# Nanobody design against a MarR-type protein

The target is an HTH marR-type domain-containing protein from an unclassified Pseudoalteromonas.

Target sequence: MTAEKAIKLDAFLPYRIANLSNNISEAFSSVYTLDYGISIAQWRILVNLFENECVTAKELGLLASMDKSTVSRAIQIMLNKGYLEKRVNKDDKRAYFVKLTEQGKTLYFAIAPKALAWEAQLKSCMTESEFETFMSVLEKLDEKLLNIHREITSHSKSLN

Starting nanobody, numbered sequentially along the chain: QVQLQESGGGSVQAGGSLKLSCAASGRDFVIPSMGWFRQAPGQDREFVATITYSGRTRYADSVKGRFTISRDNAKNTGYLQMNSLKPEDTAVYYCAARVATWGPGVYYDTYWGQGTQVTVSS

Backbone model:
Amino acid sequence: MTAEKAIKLDAFLPYRIANLSNNISEAFSSVYTLDYGISIAQWRILVNLFENECVTAKELGLLASMDKSTVSRAIQIMLNKGYLEKRVNKDDKRAYFVKLTEQGKTLYFAIAPKALAWEAQLKSCMTESEFETFMSVLEKLDEKLLNIHREITSHSKSLN
Amino acid sequence: QVQLQESGGGSVQAGGSLKLSCAASGRDFVIPSMGWFRQAPGQDREFVATITYSGRTRYADSVKGRFTISRDNAKNTGYLQMNSLKPEDTAVYYCAARVATWGPGVYYDTYWGQGTQVTVSS
């Protein structure tokens, strides 16, 4: 039997986390798509700009894990709606900074309470202790990923 | 390609302080998270601290309350302020950065510095 070589997808952590993340994102999007007319990509831009205030369009796309065309399209739509504004990058004229306008901040604060209420519904399947443990495990995985990638990178460099 | 350069290591008496820096250089990248690891002679490399782009931090229990990680996103530089140093903190300290760039989509890789020696004498 070669069971140790076969992947059981429903028990395979990378697959389970990716699917859960997508399912949560799609289910959560009902909080803002119909009532506020923004896409998942636009929502990600909104929350990242609220947290990081002012970043380049490139930094925003990479922080939000969006490919170049997706982030560019979403930024343009939000600029046209008046939610974002551009700022000149004095150090690199080909890169511009993006930030939320007052209208963008107003949009964020209109959605945020509904987002927190939706999160509370999701979390109600867990005790407070279960949730704290879950968050702790997520942090451990983040730390472990730095170490795993170090091994792969070191091996590549030594072969060069 | 992204390169990481640590600095600020050295020798100090127990109870002293040091501040490490990790400067990242390269083109067209962002660092969603970065951290510090350390390795003493004859021991496995161990986690010290991490910080996300937005500033969320995590520390190993052995350094909580004594070490503070920070970063300057405009300079692509991370820092580790080490206070109340003990002989047990003696190690080579390595900076690690999870870097994001654009390729066919968003590409992630982890880069490491060459290490900086910290020596704490009793």

All structures and binding effects described here are predicted by computation rather than measured in a laboratory.

## The binder loops around target Leu62 and Leu63

Round 1. What happens if the binder's valine 30 changes to tryptophan and its threonine 110 to lysine?

Prediction: The pair is predicted to diminish binding sharply, so the starting design remains the incumbent. Binder Val30 originally rests against target Glu59, Leu62 and Leu63, and binder Thr110 against target Leu146 and His149. The variant cannot be placed reliably on the target. Tryptophan may be too bulky, or lysine unwelcome beside a leucine, but their effects cannot be separated.

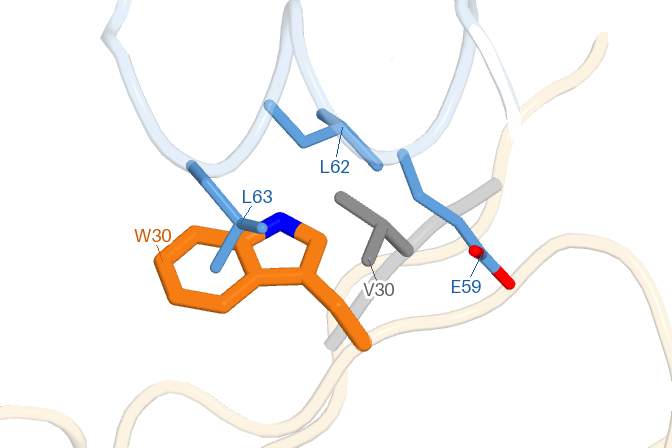
Valine 30 to tryptophan, with the old side chain in gray, the new one in orange, and target Glu59, Leu62 and Leu63 in blue. Here and below, any dashes link polar atoms that lie close in one sampled model; some don't hold up in repeat predictions, and the text doesn't count them.

Round 2. What about serine 33 to alanine with tyrosine 53 to aspartate?

Prediction: These replacements are also expected to diminish binding greatly. Binder Ser33 only grazes target Leu146, while binder Tyr53 lies against target Asn52, Val55 and Leu63. No dependable bound arrangement emerges afterward. Trading a ring for a short acid on a partly nonpolar surface is a plausible cause, though alanine may contribute.

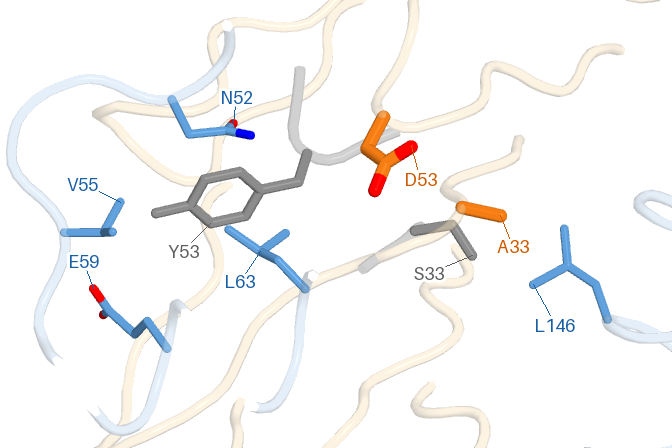
Tyrosine 53 to aspartate and serine 33 to alanine, with target Asn52, Val55, Leu63 and Leu146.

Round 3. How does tryptophan 102 to tyrosine, in CDR3, fare?

Prediction: It is predicted to boost binding and becomes the incumbent. Like tryptophan, tyrosine touches target Leu62, Asp67 and Lys68 and hydrogen bonds to the Met66 backbone. It exchanges contact with target Lys58 and Val71 for Gly61, while binder Tyr53 leaves target Val55. The smaller ring may fit this site more comfortably.

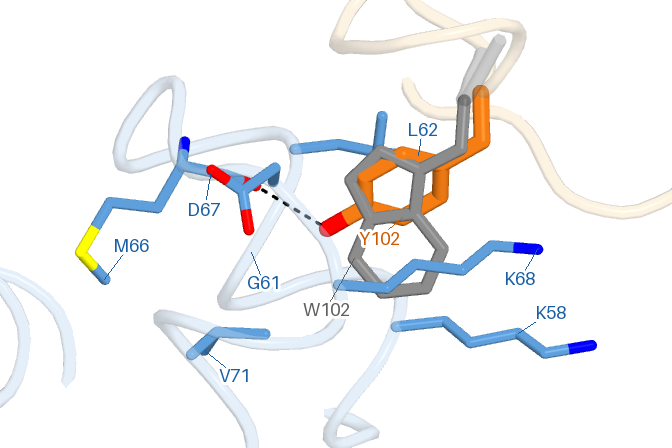
Tryptophan 102 to tyrosine, with target Lys58, Gly61, Leu62, Met66, Asp67, Lys68 and Val71.

Round 4. What does tyrosine 108 to leucine do?

Prediction: It diminishes modelled binding. In CDR3, Tyr108 hydrogen bonds to target Ser65, whereas leucine has no hydroxyl and makes no lasting contact. That loss may outweigh a new contact between binder Arg98 and target Leu146.

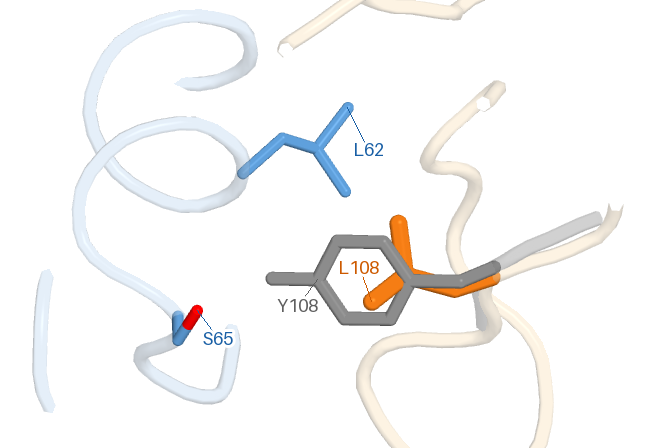
Tyrosine 108 to leucine, with target Leu62 and Ser65.

## The target's last helix and the edges of the interface

Round 5. What follows from alanine 96 to histidine, at the base of CDR3?

Prediction: Computed binding is essentially unchanged, and the incumbent stays. Histidine leans on target Leu146, which alanine scarcely reaches. Binder Arg45 and Tyr94 gain contact with target Arg150, but binder Thr110 leaves Leu146, and binder Arg56 switches its salt bridge from target Glu139 to Glu51. The gains and losses may cancel.

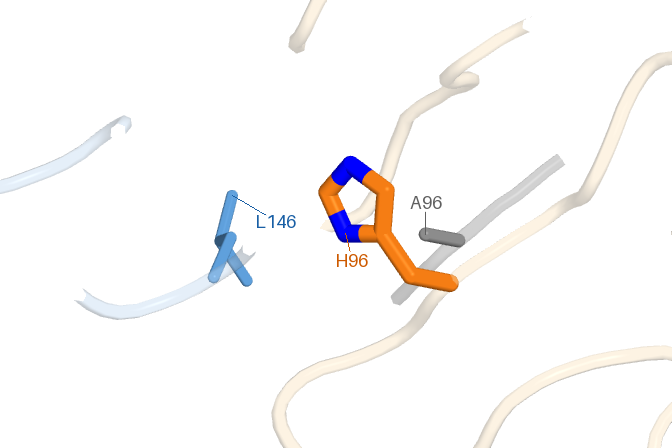
Alanine 96 to histidine, with target Leu146.

Round 6. How does arginine 27 to tyrosine, in CDR1, compare?

Prediction: It is expected to diminish binding. Binder Arg27 sits near target Arg94, another positive residue, and tyrosine finds no stable partner. Removing a repulsion would ordinarily help, so these contacts do not explain the result.

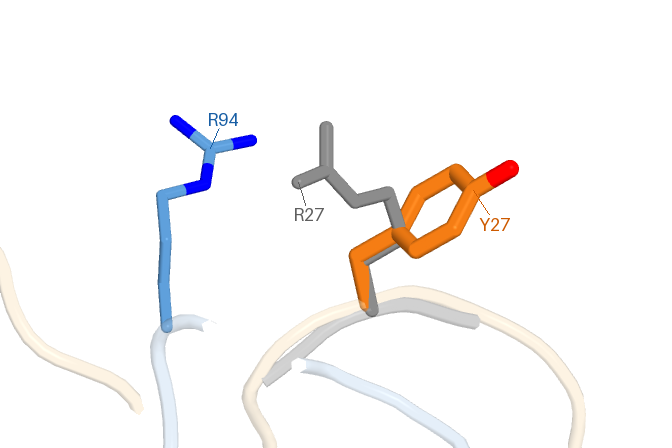
Arginine 27 to tyrosine, with target Arg94.

Round 7. What if arginine 58 to lysine accompanies tyrosine 108 to leucine?

Prediction: Together they diminish predicted binding. In CDR2, Arg58 lies along target Glu139 and Lys140 and forms a salt bridge with Glu143; the shorter lysine keeps only the Glu139 contact. Binder Leu108 again lacks the bond to target Ser65, and binder Arg98 again meets target Leu146. Since the leucine is unfavorable alone, lysine's share is uncertain.

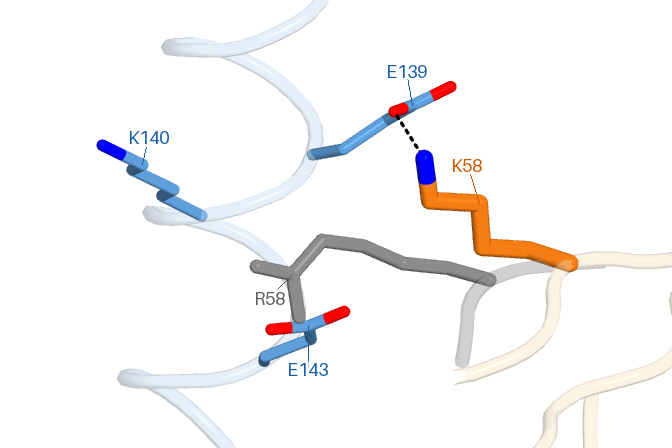
Arginine 58 to lysine, with target Glu139, Lys140 and Glu143.

Round 8. What about arginine 27 to methionine?

Prediction: Modelled binding stays about level, and arginine is retained. Like tyrosine, methionine removes the positive charge near target Arg94 without forming a persistent contact. Their different outcomes suggest that losing the charge does not by itself account for round 6.

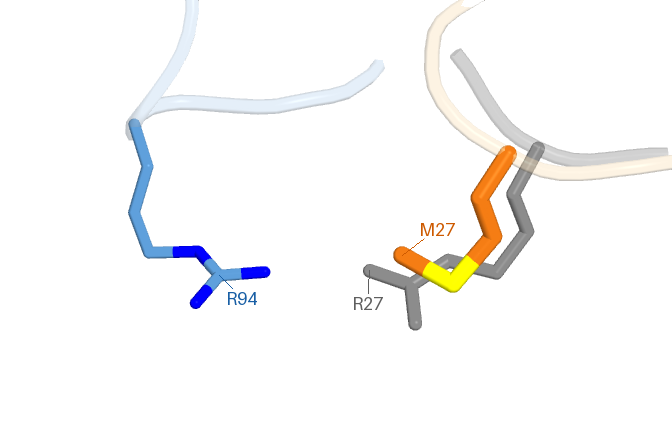
Arginine 27 to methionine, with target Arg94.

## The target surface from Asn52 to Lys68

Round 9. What comes of proline 32 to lysine with tyrosine 53 to arginine?

Prediction: The pair is predicted to boost binding, and both enter the incumbent. Where binder Pro32 has no regular partner, lysine hydrogen bonds to the backbone of target Leu62 and Leu63. Binder Arg53 preserves tyrosine's contact with Leu63 and turns the contact with target Asn52 into a hydrogen bond. Long hydrogen bond donors plausibly suit the exposed oxygens near these helix ends, although neither replacement can be credited alone.

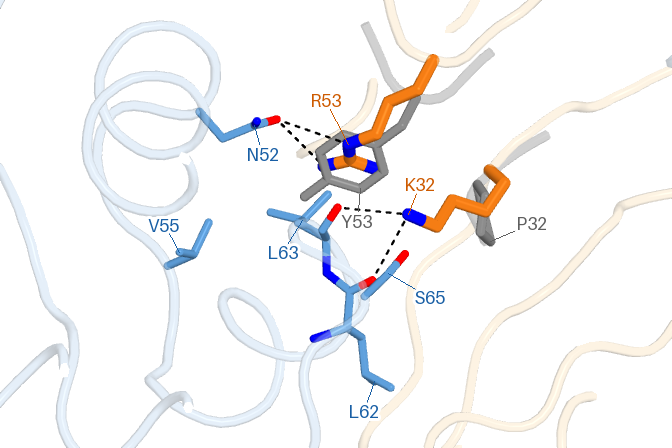
Tyrosine 53 to arginine and proline 32 to lysine, with target Asn52, Leu62 and Leu63.

Round 10. How do aspartate 28 to arginine and tyrosine 102 to phenylalanine fare together?

Prediction: They are expected to diminish binding severely. In the incumbent, binder Asp28 forms a salt bridge with target Lys58, and binder Tyr102 bonds to the backbone of target Met66. The variant's position on the target is uncertain. Arginine would confront a positive residue and phenylalanine lacks a hydroxyl, so either could be responsible.

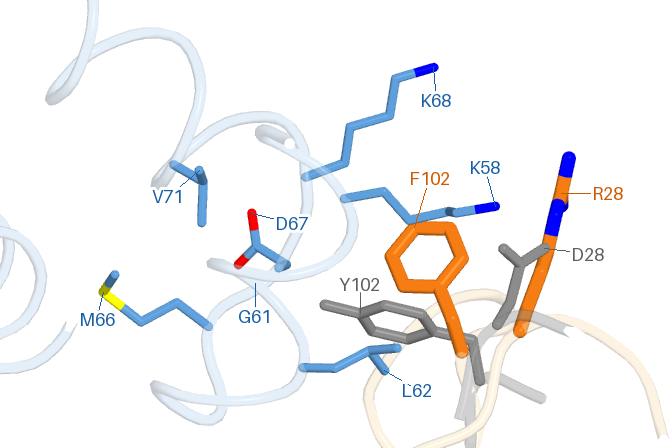
Tyrosine 102 to phenylalanine and aspartate 28 to arginine, with target Lys58, Leu62 and Met66.

## CDR3 between target Met66 and Leu146

Round 11. What happens with arginine 98 to leucine and aspartate 109 to glutamate?

Prediction: Expected binding hardly moves, and neither is kept. Binder Arg98 skims target Leu145 and Leu146, while leucine skims Leu146 and His149. Either acid at binder position 109 only brushes His149. These side chains seem too loosely engaged for the exchanges to matter.

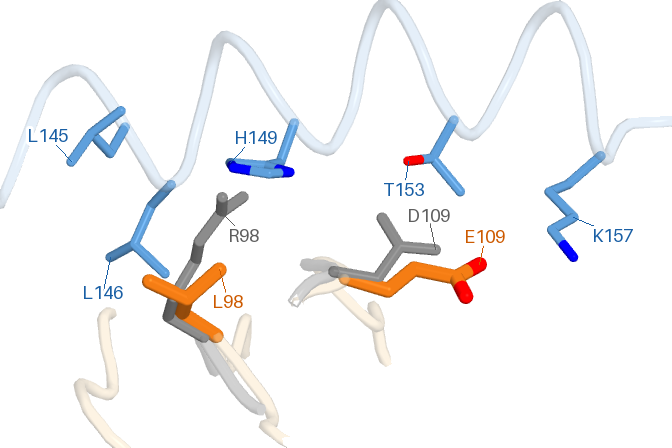
Arginine 98 to leucine and aspartate 109 to glutamate, with target Leu145, Leu146 and His149.

Round 12. What about arginine 98 to glycine with valine 106 to isoleucine?

Prediction: This combination boosts computed binding and is carried forward. Binder Ile106 keeps valine's contacts with target Leu62 and Ser65 and also reaches Met66. Binder Gly98, like arginine, makes only glancing contact with target Leu146. Isoleucine's extra carbon may fill nonpolar space, or glycine may let the loop settle. Binder Tyr108 loses its hydrogen bond to Ser65, so that bond appears dispensable here.

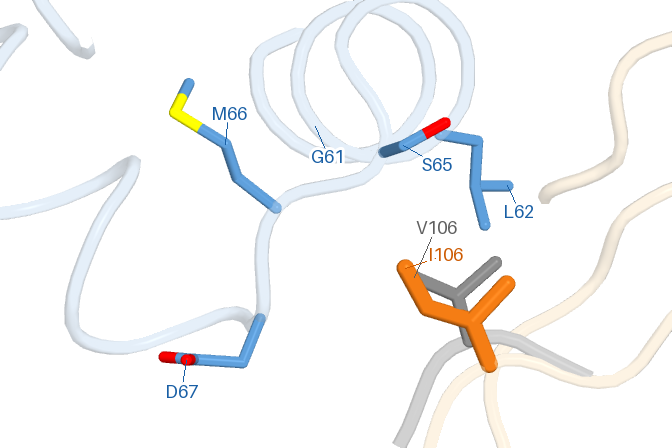
Valine 106 to isoleucine, with target Leu62, Ser65 and Met66.

Round 13. What does tyrosine 102 to isoleucine do?

Prediction: The replacement is predicted to diminish binding. Isoleucine still touches target Lys58 and Leu62, but gives up Gly61, Asp67, Lys68 and the hydrogen bond to the Met66 backbone. Tryptophan and tyrosine both offer a broad ring and a donor, which this site apparently prefers to a short, branched hydrocarbon.

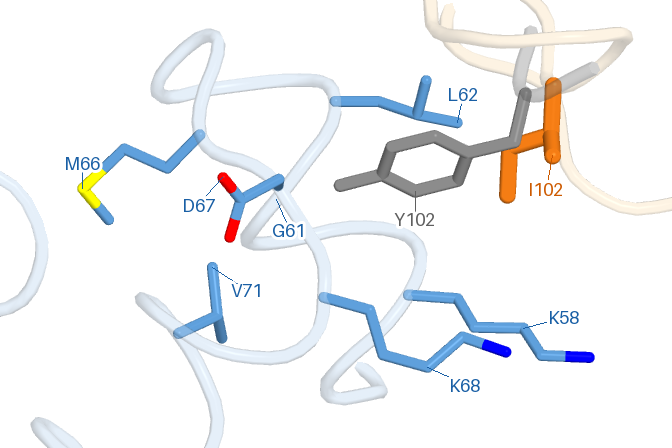
Tyrosine 102 to isoleucine, with target Lys58, Gly61, Leu62, Met66, Asp67 and Lys68.

Round 14. What follows from serine 33 to lysine with isoleucine 106 to histidine?

Prediction: Modelled binding is greatly diminished. Binder Ser33 now rests on target Leu146, and lysine trades that for a salt bridge with Asp142. Binder His106 retains target Ser65 but loses Leu62 and Met66. Elsewhere, binder Lys32 gains a hydrogen bond to Ser65, but binder Arg27 loses a salt bridge that the incumbent makes with target Asp92. Binder Thr50 and Arg56 also part from target Glu143 and Met135, respectively. The new polar bonds seemingly cannot repay these losses, whichever replacement causes them.

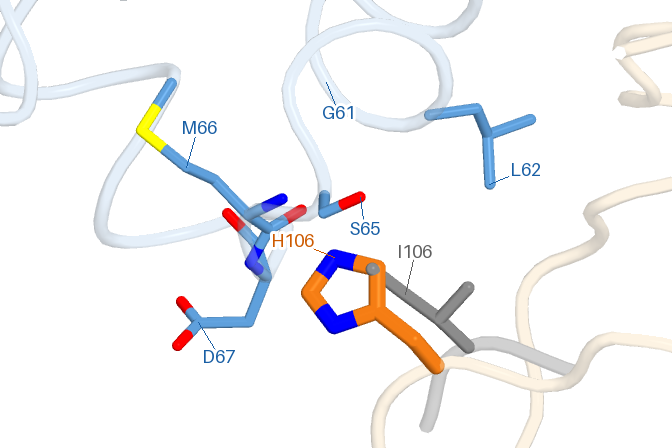
Isoleucine 106 to histidine, with target Leu62, Ser65 and Met66.

Round 15. How do alanine 97 to serine and glycine 98 to serine fare?

Prediction: They are expected to diminish binding. Both binder positions scarcely reach target Leu146 before or after, so the contacts offer no explanation. An effect on the shape of CDR3 is possible.

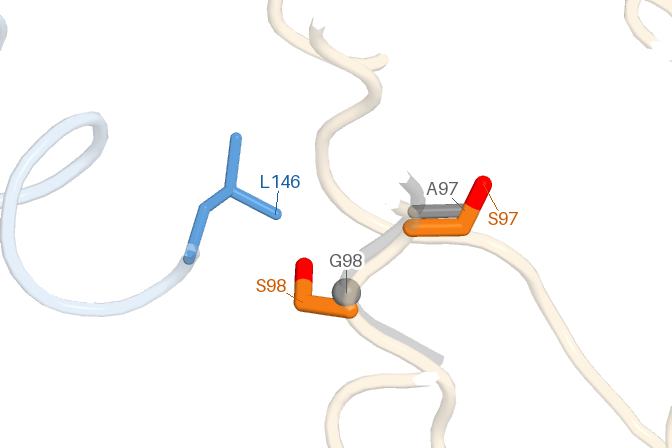
Alanine 97 to serine and glycine 98 to serine, with target Leu146.

## The charged side chains of CDR1 and CDR2

Round 16. What is the effect of arginine 58 to threonine?

Prediction: It diminishes computed binding. Arginine lies against target Glu139 and Lys140 and pairs with Glu143, while threonine hardly reaches either acid. Arginine's length and salt bridge appear to be worth more than any repulsion from Lys140 costs.

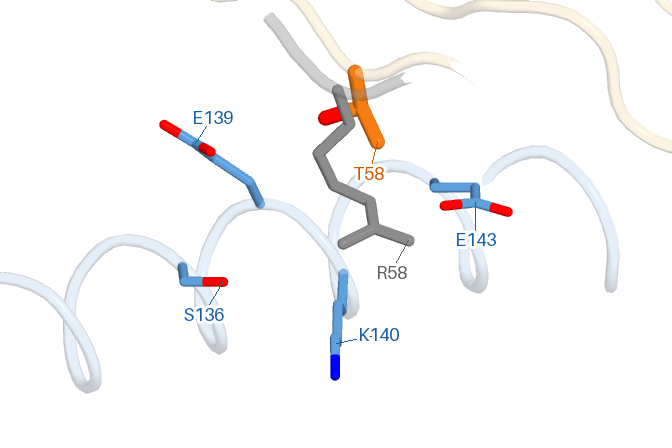
Arginine 58 to threonine, with target Glu139, Lys140 and Glu143.

Round 17. What happens with lysine 32 to glutamate and threonine 57 to isoleucine?

Prediction: The pair is predicted to diminish binding sharply. Binder Lys32 donates a hydrogen bond to the backbone of target Leu62, whereas glutamate cannot and only grazes that residue. Binder position 57 stays at the margin of target Glu139. Binder Arg27 loses its salt bridge with target Asp92, and the charge of binder Arg58 is no longer near target Lys140. The charge reversal is the likelier cause, but it is not tested alone.

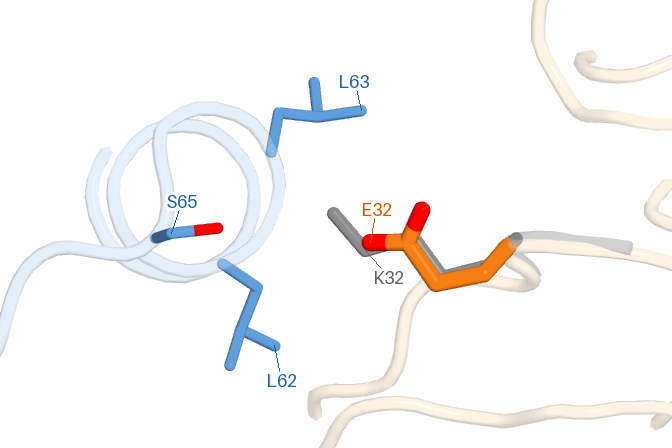
Lysine 32 to glutamate, with target Leu62, Leu63 and Ser65.

## The whole interface

The best design is the incumbent from round 12. It carries proline 32 to lysine, tyrosine 53 to arginine, arginine 98 to glycine, tryptophan 102 to tyrosine and valine 106 to isoleucine. Together these are predicted to boost binding greatly over the start, with a confidently modelled interface.

Final sequence: QVQLQESGGGSVQAGGSLKLSCAASGRDFVIKSMGWFRQAPGQDREFVATITRSGRTRYADSVKGRFTISRDNAKNTGYLQMNSLKPEDTAVYYCAAGVATYGPGIYYDTYWGQGTQVTVSS

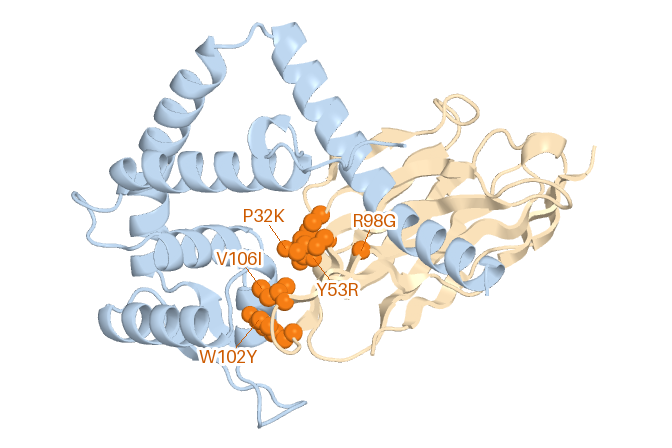
The final complex, with the target in pale blue, the binder in pale orange and the side chains that differ from the start as orange spheres.

Around target Leu62, Leu63 and Met66, the predictions favor nonpolar cover combined with hydrogen bonds to the backbone. Binder Val30, Ala100 and Ile106 supply compact hydrocarbon side chains. Position 102 does best with a ring bearing a donor, with tyrosine ahead of both tryptophan and isoleucine. Long, positive donors at binder positions 32 and 53 are favored as a pair, as is Gly98 with Ile106.

Along the target's last helix, the favored design sets binder Arg56 and Arg58 against target Glu139 and Glu143, while framework aromatics Phe37, Phe47 and Trp112 cover the target from Glu143 to Arg150. In CDR1, Asp28 complements target Lys58, and Arg27 pairs with target Asp92, although methionine is tolerated at 27 in an earlier incumbent.

The predictions argue against threonine at binder position 58, isoleucine at 102, tyrosine at 27 and leucine at 108. On the less certain evidence of paired replacements, they also discourage reversing the charge at 28 or 32, adding bulk at 30, and placing an acid at 53 or histidine at 106.